# Changing a minibinder against Gp34, step by step

The target was the Gp34 protein from Mycolicibacterium.

Target sequence: MAIGPSNWLINSQWDAALTGIPFVVNQPYVQFHSADPGSGGTSNIIAIDRQAAFFERDTDGHWRTAGAPLEVSVDVGTDVTITHISIHDAFSAGNWMINMVGNQPILVVNGDLLTLSDRIQWTVTDWVS

Starting minibinder: SRFREALAPYLELMAKPHPTEEEREEAARSFDEILALLGDDETAKERFRRAQARMFEASRGLPLFSMGDAVDPEELAEQARADAEILREELQ

Backbone model:
């Protein structure tokens, strides 16, 4: 199982850099998973809608969620446990961008709303510093 | 109790700064066992939800999701100790 960016995302960035064709993700969406999302981010999907997310790079060079908090609203007839997320470039289907792991399992009881403010962060690894 | 017996190994795994994939899977199994013990006990479930909310507030500013490698080990260990205390207080 691979945590990290998809081949699509990596190749799109290199394609833009080397061919001059712009590459933009207009709106990333976070998908929630109860276990390893697998390649494509298609496994172990919790049946709730993807949430639009906004990211910015902070002064320390880390990418992190910004703006409106992410909401997890569970109304699927059972409690859910979130262990992973994936990020995609559309509300449904679209291109898989990245898989990430939770630092702890998160219980969301059916009927509850969990609000996540600024809880997704990552750093592009420095190859030269 | 069975609950304390299930909670102890979970907390130990959560305090590790660089868990292996096997250790992460073991932590998830321990968490599932805890949820099973909470089951139909609405009072215990409510206390667990409160503990989780407190743990999230205490860790404000730290990620809940990442690529697995970006956390300061000392800060992680401190957070795990705080989480253990919160769980102990709320689930007594």
């Amino acid at each position: 199982m691979a945590i990290g960016p998809s081949n699509w995302l990596i190749n799109s960035q290199w394609d833009a850099a080397l061919t001059g064709i712009p590459f933009v993700v207009n709106q990333p969406y976070v998908q929630f998973h109860s276990a390893d999302p697998g390649s494509g981010g298609t496994s172990n999907i919790i049946a709730i809608d993807r949430q639009a997310a906004f990211f910015e790079r902070d002064t320390d060079g880390h990418w992190r969620t910004a703006g409106a908090p992410l909401e997890v609203s569970v109304d699927v007839g059972t409690d859910v446990t979130i262990t992973h997320i994936s990020i995609h470039d559309a509300f449904s289907a679209g291109n898989w961008m990245i898989n990430m792991v939770g630092n702890q399992p998160i219980l969301v009881v059916n009927g509850d709303l969990l609000t996540l403010s600024d809880r997704i962060q990552w750093t592009v690894t420095d190859w030269v510093s | 109790s069975r609950f304390r017996e299930a909670l102890a190994p979970y907390l130990e795994l959560m305090a590790k700064p660089h868990p292996t994939e096997e250790e992460r899977e073991e932590a998830a199994r321990s968490f599932d066992e805890i949820l099973a013990l909470l089951g139909d006990d609405e009072t215990a479930k409510e206390r667990f939800r409160r503990a989780q909310a407190r743990m999230f507030e205490a860790s404000r500013g730290l990620p809940l999701f990442s690529m697995g490698d970006a956390v300061d080990p000392e800060e992680l260990a401190e957070q795990a100790r705080a989480d253990a205390e919160i769980l102990r207080e709320e689930l007594q």

All structures and binding outcomes here were predicted by computation, not measured.

## Step 1: Lys45, Phe65 and Ser66

Changing Lys45 to Gln, Phe65 to Tyr and Ser66 to Glu in the binder was predicted to weaken binding. Gln45 lost the salt bridge to target Asp79, and Glu66 lost the backbone hydrogen bond to target Val101. On the binder's strand, Tyr65 shifted from target Ile82 and Ile106 toward Met100 and Val101, perhaps because its hydroxyl suited that hydrophobic site poorly. The starting sequence remained the working design.

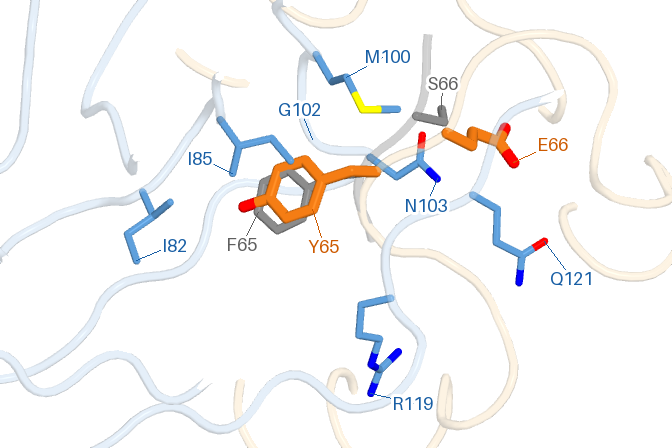
Phe65 to Tyr and Ser66 to Glu, with old side chains gray, new ones orange, and target residues including Ile82, Met100 and Gln121 blue. Here and below, any dashes link polar atoms that lie close in one sampled model; some don't hold up in repeat predictions, and the text doesn't count them.

## Step 2: Met14, Ser59 and Phe65

Swapped into the working design, Met14 to Phe, Ser59 to Ala and Phe65 to Asp severely impaired predicted binding. No reliable pose emerged, leaving only the old contacts as clues. Alanine removed a hydroxyl that had bonded to target Arg119, while aspartate would have put a charge among target Ile82, Ile85, Ile106 and Ile120.

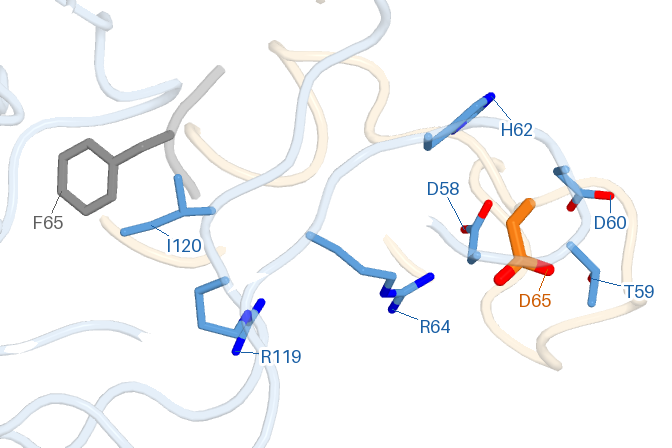
Phe65 to Asp, laid onto the earlier pose, with target residues including His62, Arg64 and Arg119.

## Step 3: Ser59, Gly61 and Gly68

With Ser59 to Asp, Gly61 to Gln and Gly68 to Phe, modelled affinity declined sharply. The binder could not be placed with confidence. Both loop glycines had only grazed the target, so their flexibility may have mattered, as may Ser59's hydrogen bond to target Arg119.

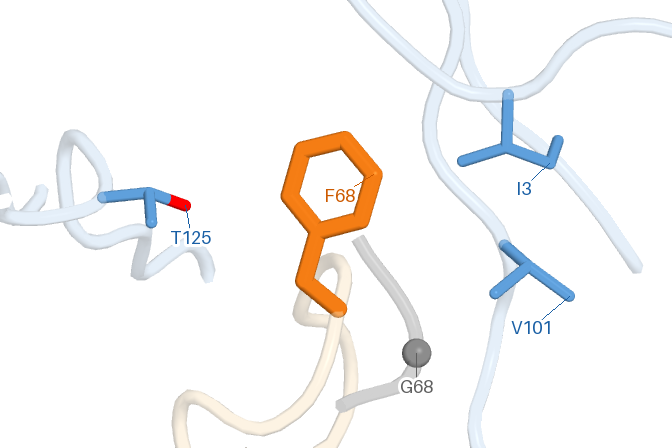
Gly68 to Phe, laid onto the earlier pose, with target Ile3, Val101 and Thr125.

## Step 4: Phe56 and Phe65

The computed result for Phe56 to Ala and Phe65 to Tyr was much weaker binding. The pose was uncertain. In the third helix, Phe56 had covered target Ile106 and Leu114, and losing that ring plausibly compounded any cost of a more polar residue at binder position 65.

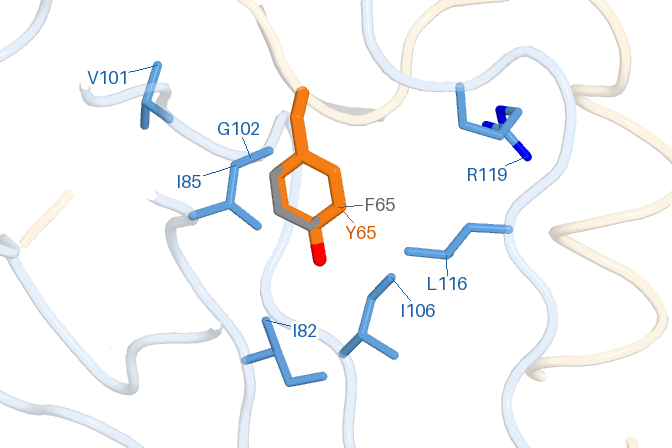
Phe65 to Tyr, with target residues including Ile82, Ile85 and Ile106.

## Step 5: Glu21 and Phe31

Changing Glu21 to Asp and Phe31 to Leu in the binder's second helix was predicted to weaken binding. Asp21 hardly reached target Met1, on which the glutamate had rested. Leu31 kept target Pro105 but lost Thr81 and Leu107, suggesting that it was too small to span this patch.

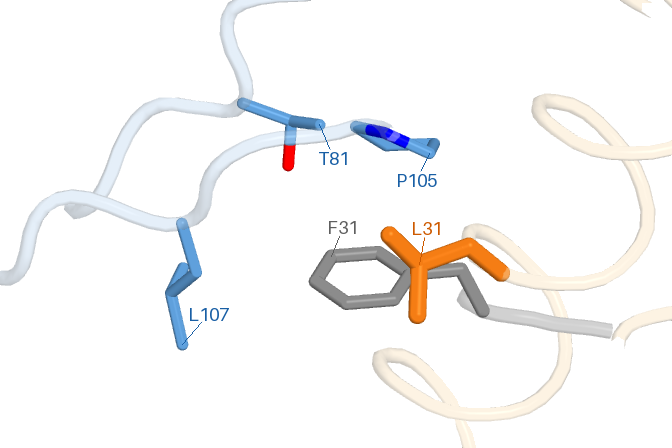
Phe31 to Leu, with target Thr81, Pro105 and Leu107.

## Step 6: Arg60 and Phe65

Introducing Arg60 to Glu and Phe65 to Ala greatly impaired modelled binding. No dependable complex was found. Arg60 had merely brushed target Arg119, so removing the Phe65 ring from its cluster of target isoleucines seemed the likelier cause.

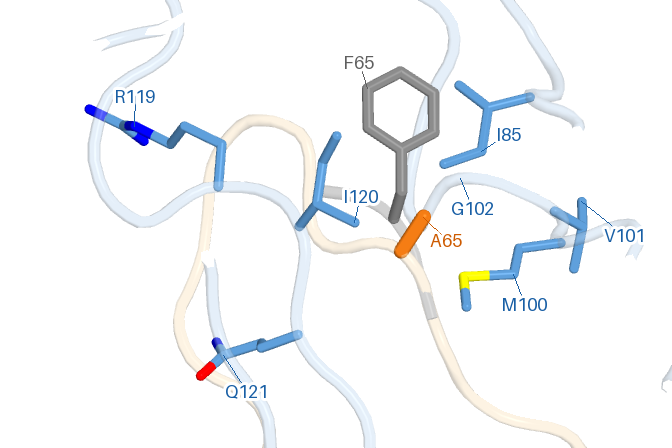
Phe65 to Ala, with target residues including Ile85, Met100 and Ile120.

## Step 7: Phe31 and Phe56

With Phe31 to His and Phe56 to Arg, predicted affinity fell below that of the working design. His31 preserved the contacts with target Thr81, Pro105 and Leu107. Arg56 kept the backbone hydrogen bond to target Arg119 but left Ile106 and Leu114, a nonpolar surface probably ill suited to its charge.

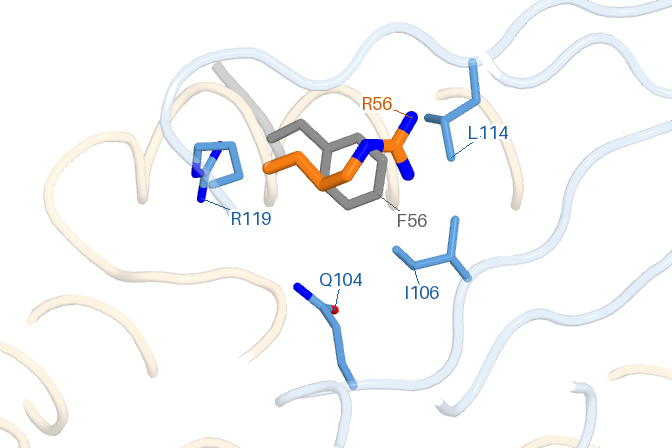
Phe56 to Arg, with target Gln104, Ile106, Leu114 and Arg119.

## Step 8: Gln52 and Gly68

For Gln52 to Ala and Gly68 to Ala, computed binding was far weaker. The binder's placement became unreliable. Gln52 had lain against target Ile106 and Leu107 and hydrogen-bonded to the Leu107 backbone, a bond that a methyl group cannot make. Stiffening the binder's loop at position 68 may also have hurt.

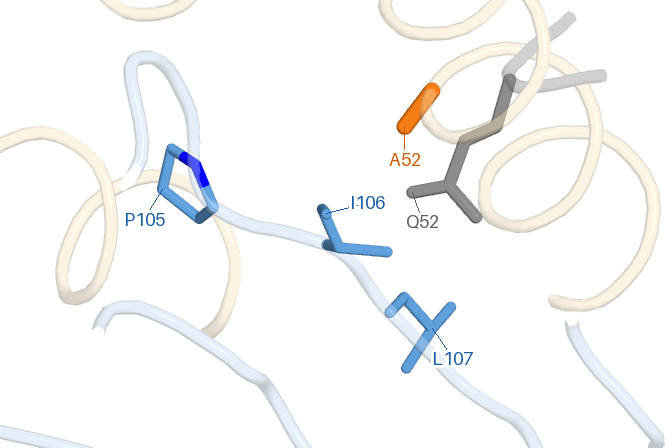
Gln52 to Ala, laid onto the earlier pose, with target Pro105, Ile106 and Leu107.

## Step 9: Pro9 and Ser66

Changing Pro9 to Arg and Ser66 to Asp was predicted to strengthen binding, and this variant became the working design. Binder position 9 had no lasting target contact before or after, Asp66 kept the backbone bond to target Val101, and binder Leu64 gained contact with target Gln104. These contacts explained little, although replacing proline may have steadied the first helix.

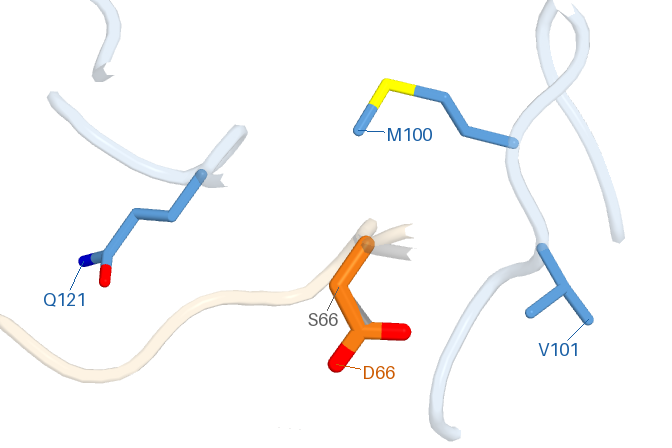
Ser66 to Asp, with target Met100, Val101 and Gln121.

## Step 10: Met14, Lys45 and Gly68

Placed in the working design, Met14 to Tyr, Lys45 to Tyr and Gly68 to Tyr severely impaired predicted binding. Tyr14 added a hydrogen bond to target Gln104, Tyr68 met target Thr123, and Tyr45 traded the salt bridge with target Asp79 for a hydrogen bond. The lost charge pair, or binder Phe65 leaving target Ile82, may have outweighed the gains, but neither clearly explained so large a drop.

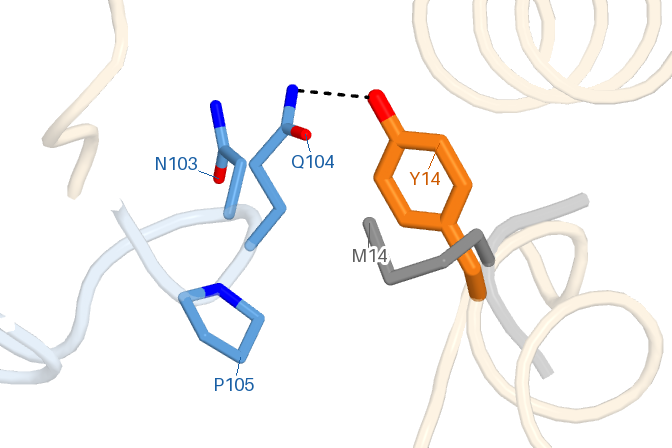
Met14 to Tyr, with target Asn103, Gln104 and Pro105.

## Step 11: Gln52, Pro63 and Val71

With Gln52 to Glu, Pro63 to Asp and Val71 to Ala, modelled affinity declined steeply. No trustworthy pose remained. Unlike glutamine, charged glutamate cannot donate a side-chain hydrogen bond, which may have broken the link to target Leu107. The other changes put at risk Pro63's packing against target Gln121 and Val71's against target His62.

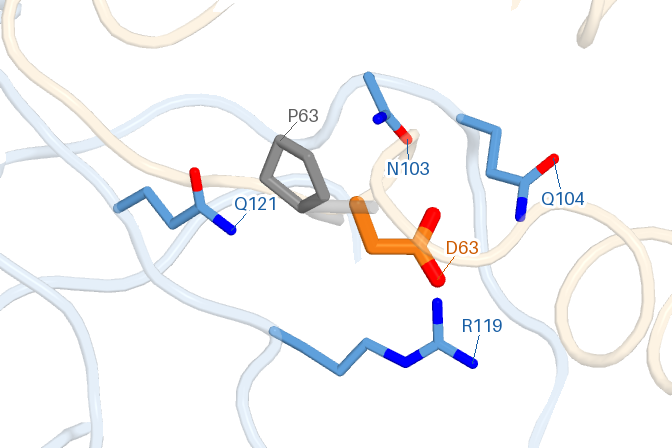
Pro63 to Asp, laid onto the earlier pose, with target Asn103, Gln104, Arg119 and Gln121.

## Step 12: Tyr10, Leu62 and Asp66

The computed result for Tyr10 to Trp, Leu62 to Tyr and Asp66 to Gly was much weaker binding. Trp10 still touched target Pro105, and Tyr62 kept its backbone bond to target Arg119. Gly66 lost the backbone pairing with target Val101, while binder Met67 left target Trp122 and paired with Gln121 and Thr123. Glycine may have made the strand too flexible.

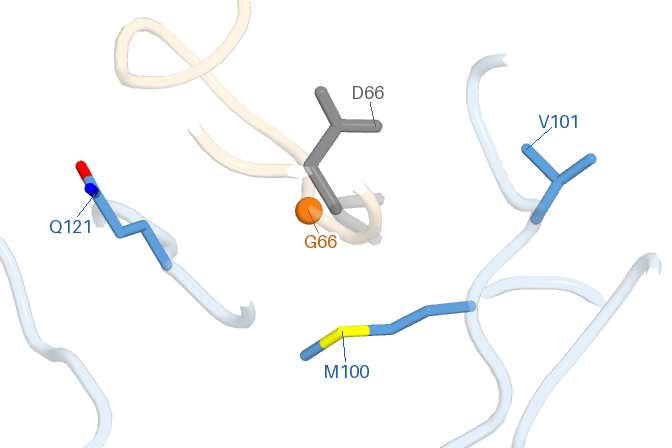
Asp66 to Gly, with target Met100, Val101 and Gln121.

## Step 13: Phe31, Gln52 and Leu64

Changing Phe31 to Trp, Gln52 to Val and Leu64 to His was predicted to weaken binding greatly. The complex could not be modelled confidently. Valine could not reproduce Gln52's hydrogen bond, and tryptophan may have crowded target Thr81 and Pro105. Histidine may have disturbed the loop where Leu64 had paired with the backbones of target Asn103 and Arg119.

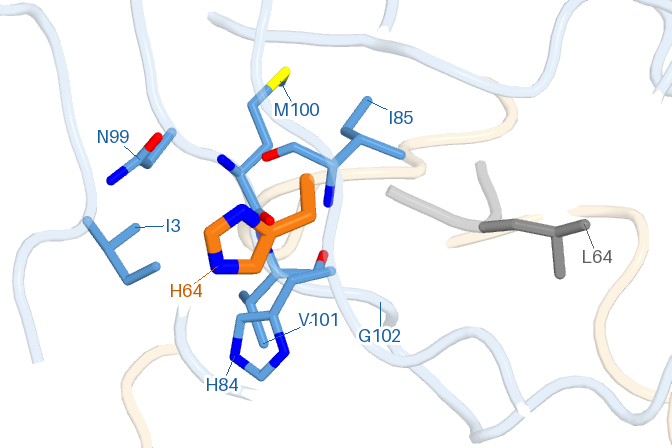
Leu64 to His, laid onto the earlier pose, with target residues including His84, Met100 and Val101.

## Step 14: Ala27, Asp32 and Met67

Swapped into the working design, Ala27 to Met, Asp32 to Asn and Met67 to Tyr boosted predicted binding, and all were carried forward. Met27 reached target Gln104 and Pro105, which alanine had not, and Asn32 turned a glancing contact with target Thr81 into a hydrogen bond.

Tyr67 kept methionine's contacts with target Gly4, Ile98, Met100 and Trp122, added Ile3 and Pro5, and paired its backbone with target Gln121 and Thr123. A broad ring plausibly filled this largely nonpolar site better, though no change was tested alone.

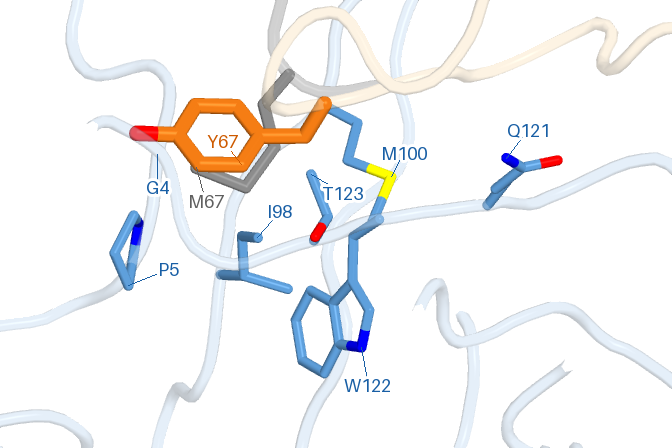
Met67 to Tyr, with target residues including Pro5, Ile98, Met100 and Trp122.

## Step 15: Phe56, Tyr67 and Gly68

With Phe56 to Leu, Tyr67 to Ala and Gly68 to Asp, modelled affinity declined. Leu56 lost target Ile106 and Leu114, suggesting that this position needed size as well as hydrophobicity. Ala67 only skimmed the tyrosine's site and lost its backbone pairing. A new hydrogen bond from Asp68 to target Thr123 apparently did not compensate.

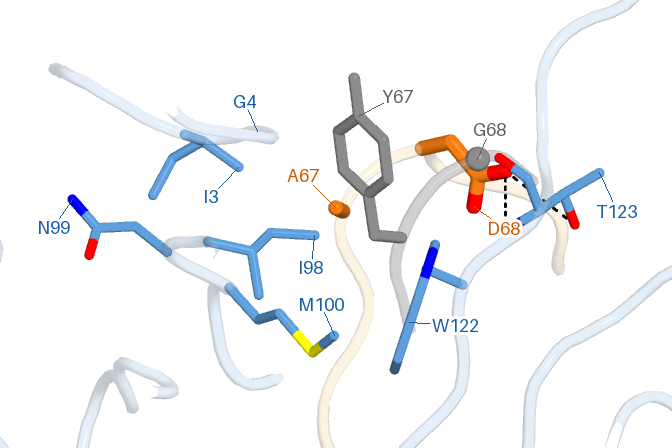
Tyr67 to Ala and Gly68 to Asp, with target residues including Ile98, Trp122 and Thr123.

## Step 16: Glu21 and Asp83

For Glu21 to Phe and Asp83 to Gly, computed binding was weaker. Phe21 removed a like charge near target Asp36 and extended its packing from target Met1 to Ile3 and Val101. Gly83, however, lost the hydrogen bond to target Gln104 and may have loosened the fourth helix, masking any benefit.

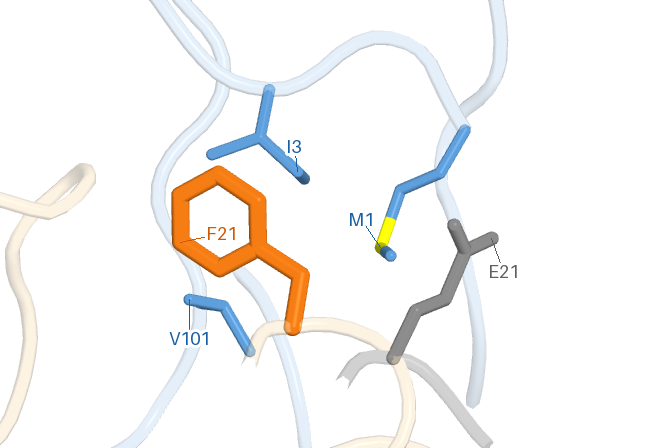
Glu21 to Phe, with target Met1, Ile3 and Val101.

## Step 17: Phe3 and Leu62

Changing Phe3 to Leu and Leu62 to Met left predicted binding about the same, and neither was adopted. Binder position 3 made no steady target contact, and position 62 bonded to target Arg119 through its backbone, which probably explained the tolerance.

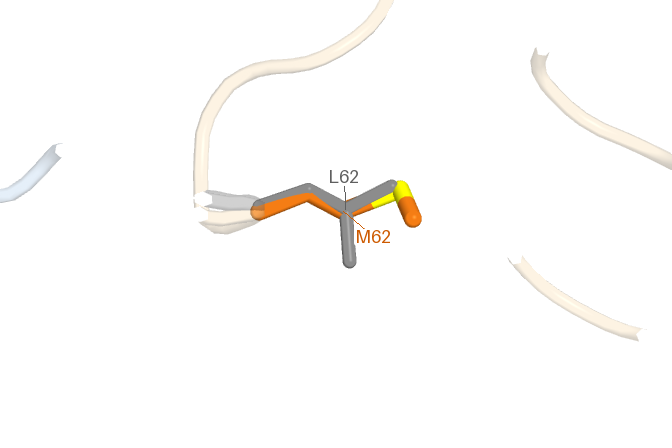
Leu62 to Met, with no target residue near enough to be drawn.

## Step 18: Leu62, Ala80 and Ala82

Introducing Leu62 to Met, Ala80 to Gln and Ala82 to Glu boosted modelled binding, and all were kept. Met62 retained the backbone bond to target Arg119, while Glu82 made no lasting contact. Gln80 and binder Leu76 newly rested against target Asn103, so closer engagement of the fourth helix was a plausible explanation.

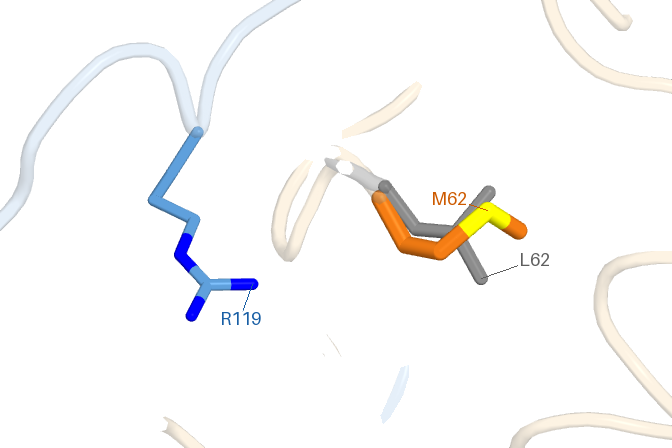
Leu62 to Met, with target Arg119.

## What the predictions favor

The best design came from step 18, with a confidently modelled interface and far better predicted binding than the start. It carried Pro9 to Arg, Ala27 to Met, Asp32 to Asn, Leu62 to Met, Ser66 to Asp, Met67 to Tyr, Ala80 to Gln and Ala82 to Glu.

Final minibinder: SRFREALARYLELMAKPHPTEEEREEMARSFNEILALLGDDETAKERFRRAQARMFEASRGMPLFDYGDAVDPEELAEQQREDAEILREELQ

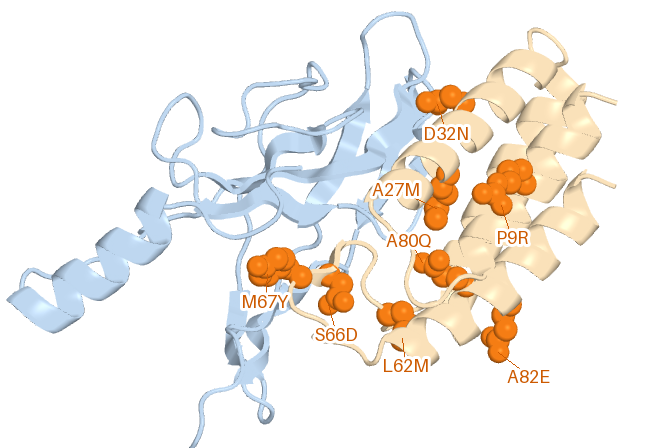
The whole final complex, with the target pale blue, the binder pale orange, and side chains that differ from the start as orange spheres.

The predictions favor a binder whose loop and strand at positions 62 to 67 make backbone hydrogen bonds to target Asn103, Arg119, Gln121 and Thr123. That segment sets Phe65 among the target's isoleucines and Tyr67 against target Ile98, Met100 and Trp122, with serine or aspartate between the two rings.

On the helices, they favor phenylalanines at binder positions 31 and 56, covering target Pro105 to Leu107 and Leu114, with Met27 reaching target Gln104 and Gln80 reaching target Asn103. The preferred polar links join binder Gln52 to the target's Leu107 backbone, Lys45 to target Asp79, Ser59 to target Arg119, Asn32 to target Thr81 and Asp83 to target Gln104.

Because changes came in groups, individual preferences remain inferences. With that caution, the predictions argue against shrinking the interface phenylalanines or making them polar, replacing binder Gln52, Ser59 or Gly68, and putting glycine at binder position 66 or 83.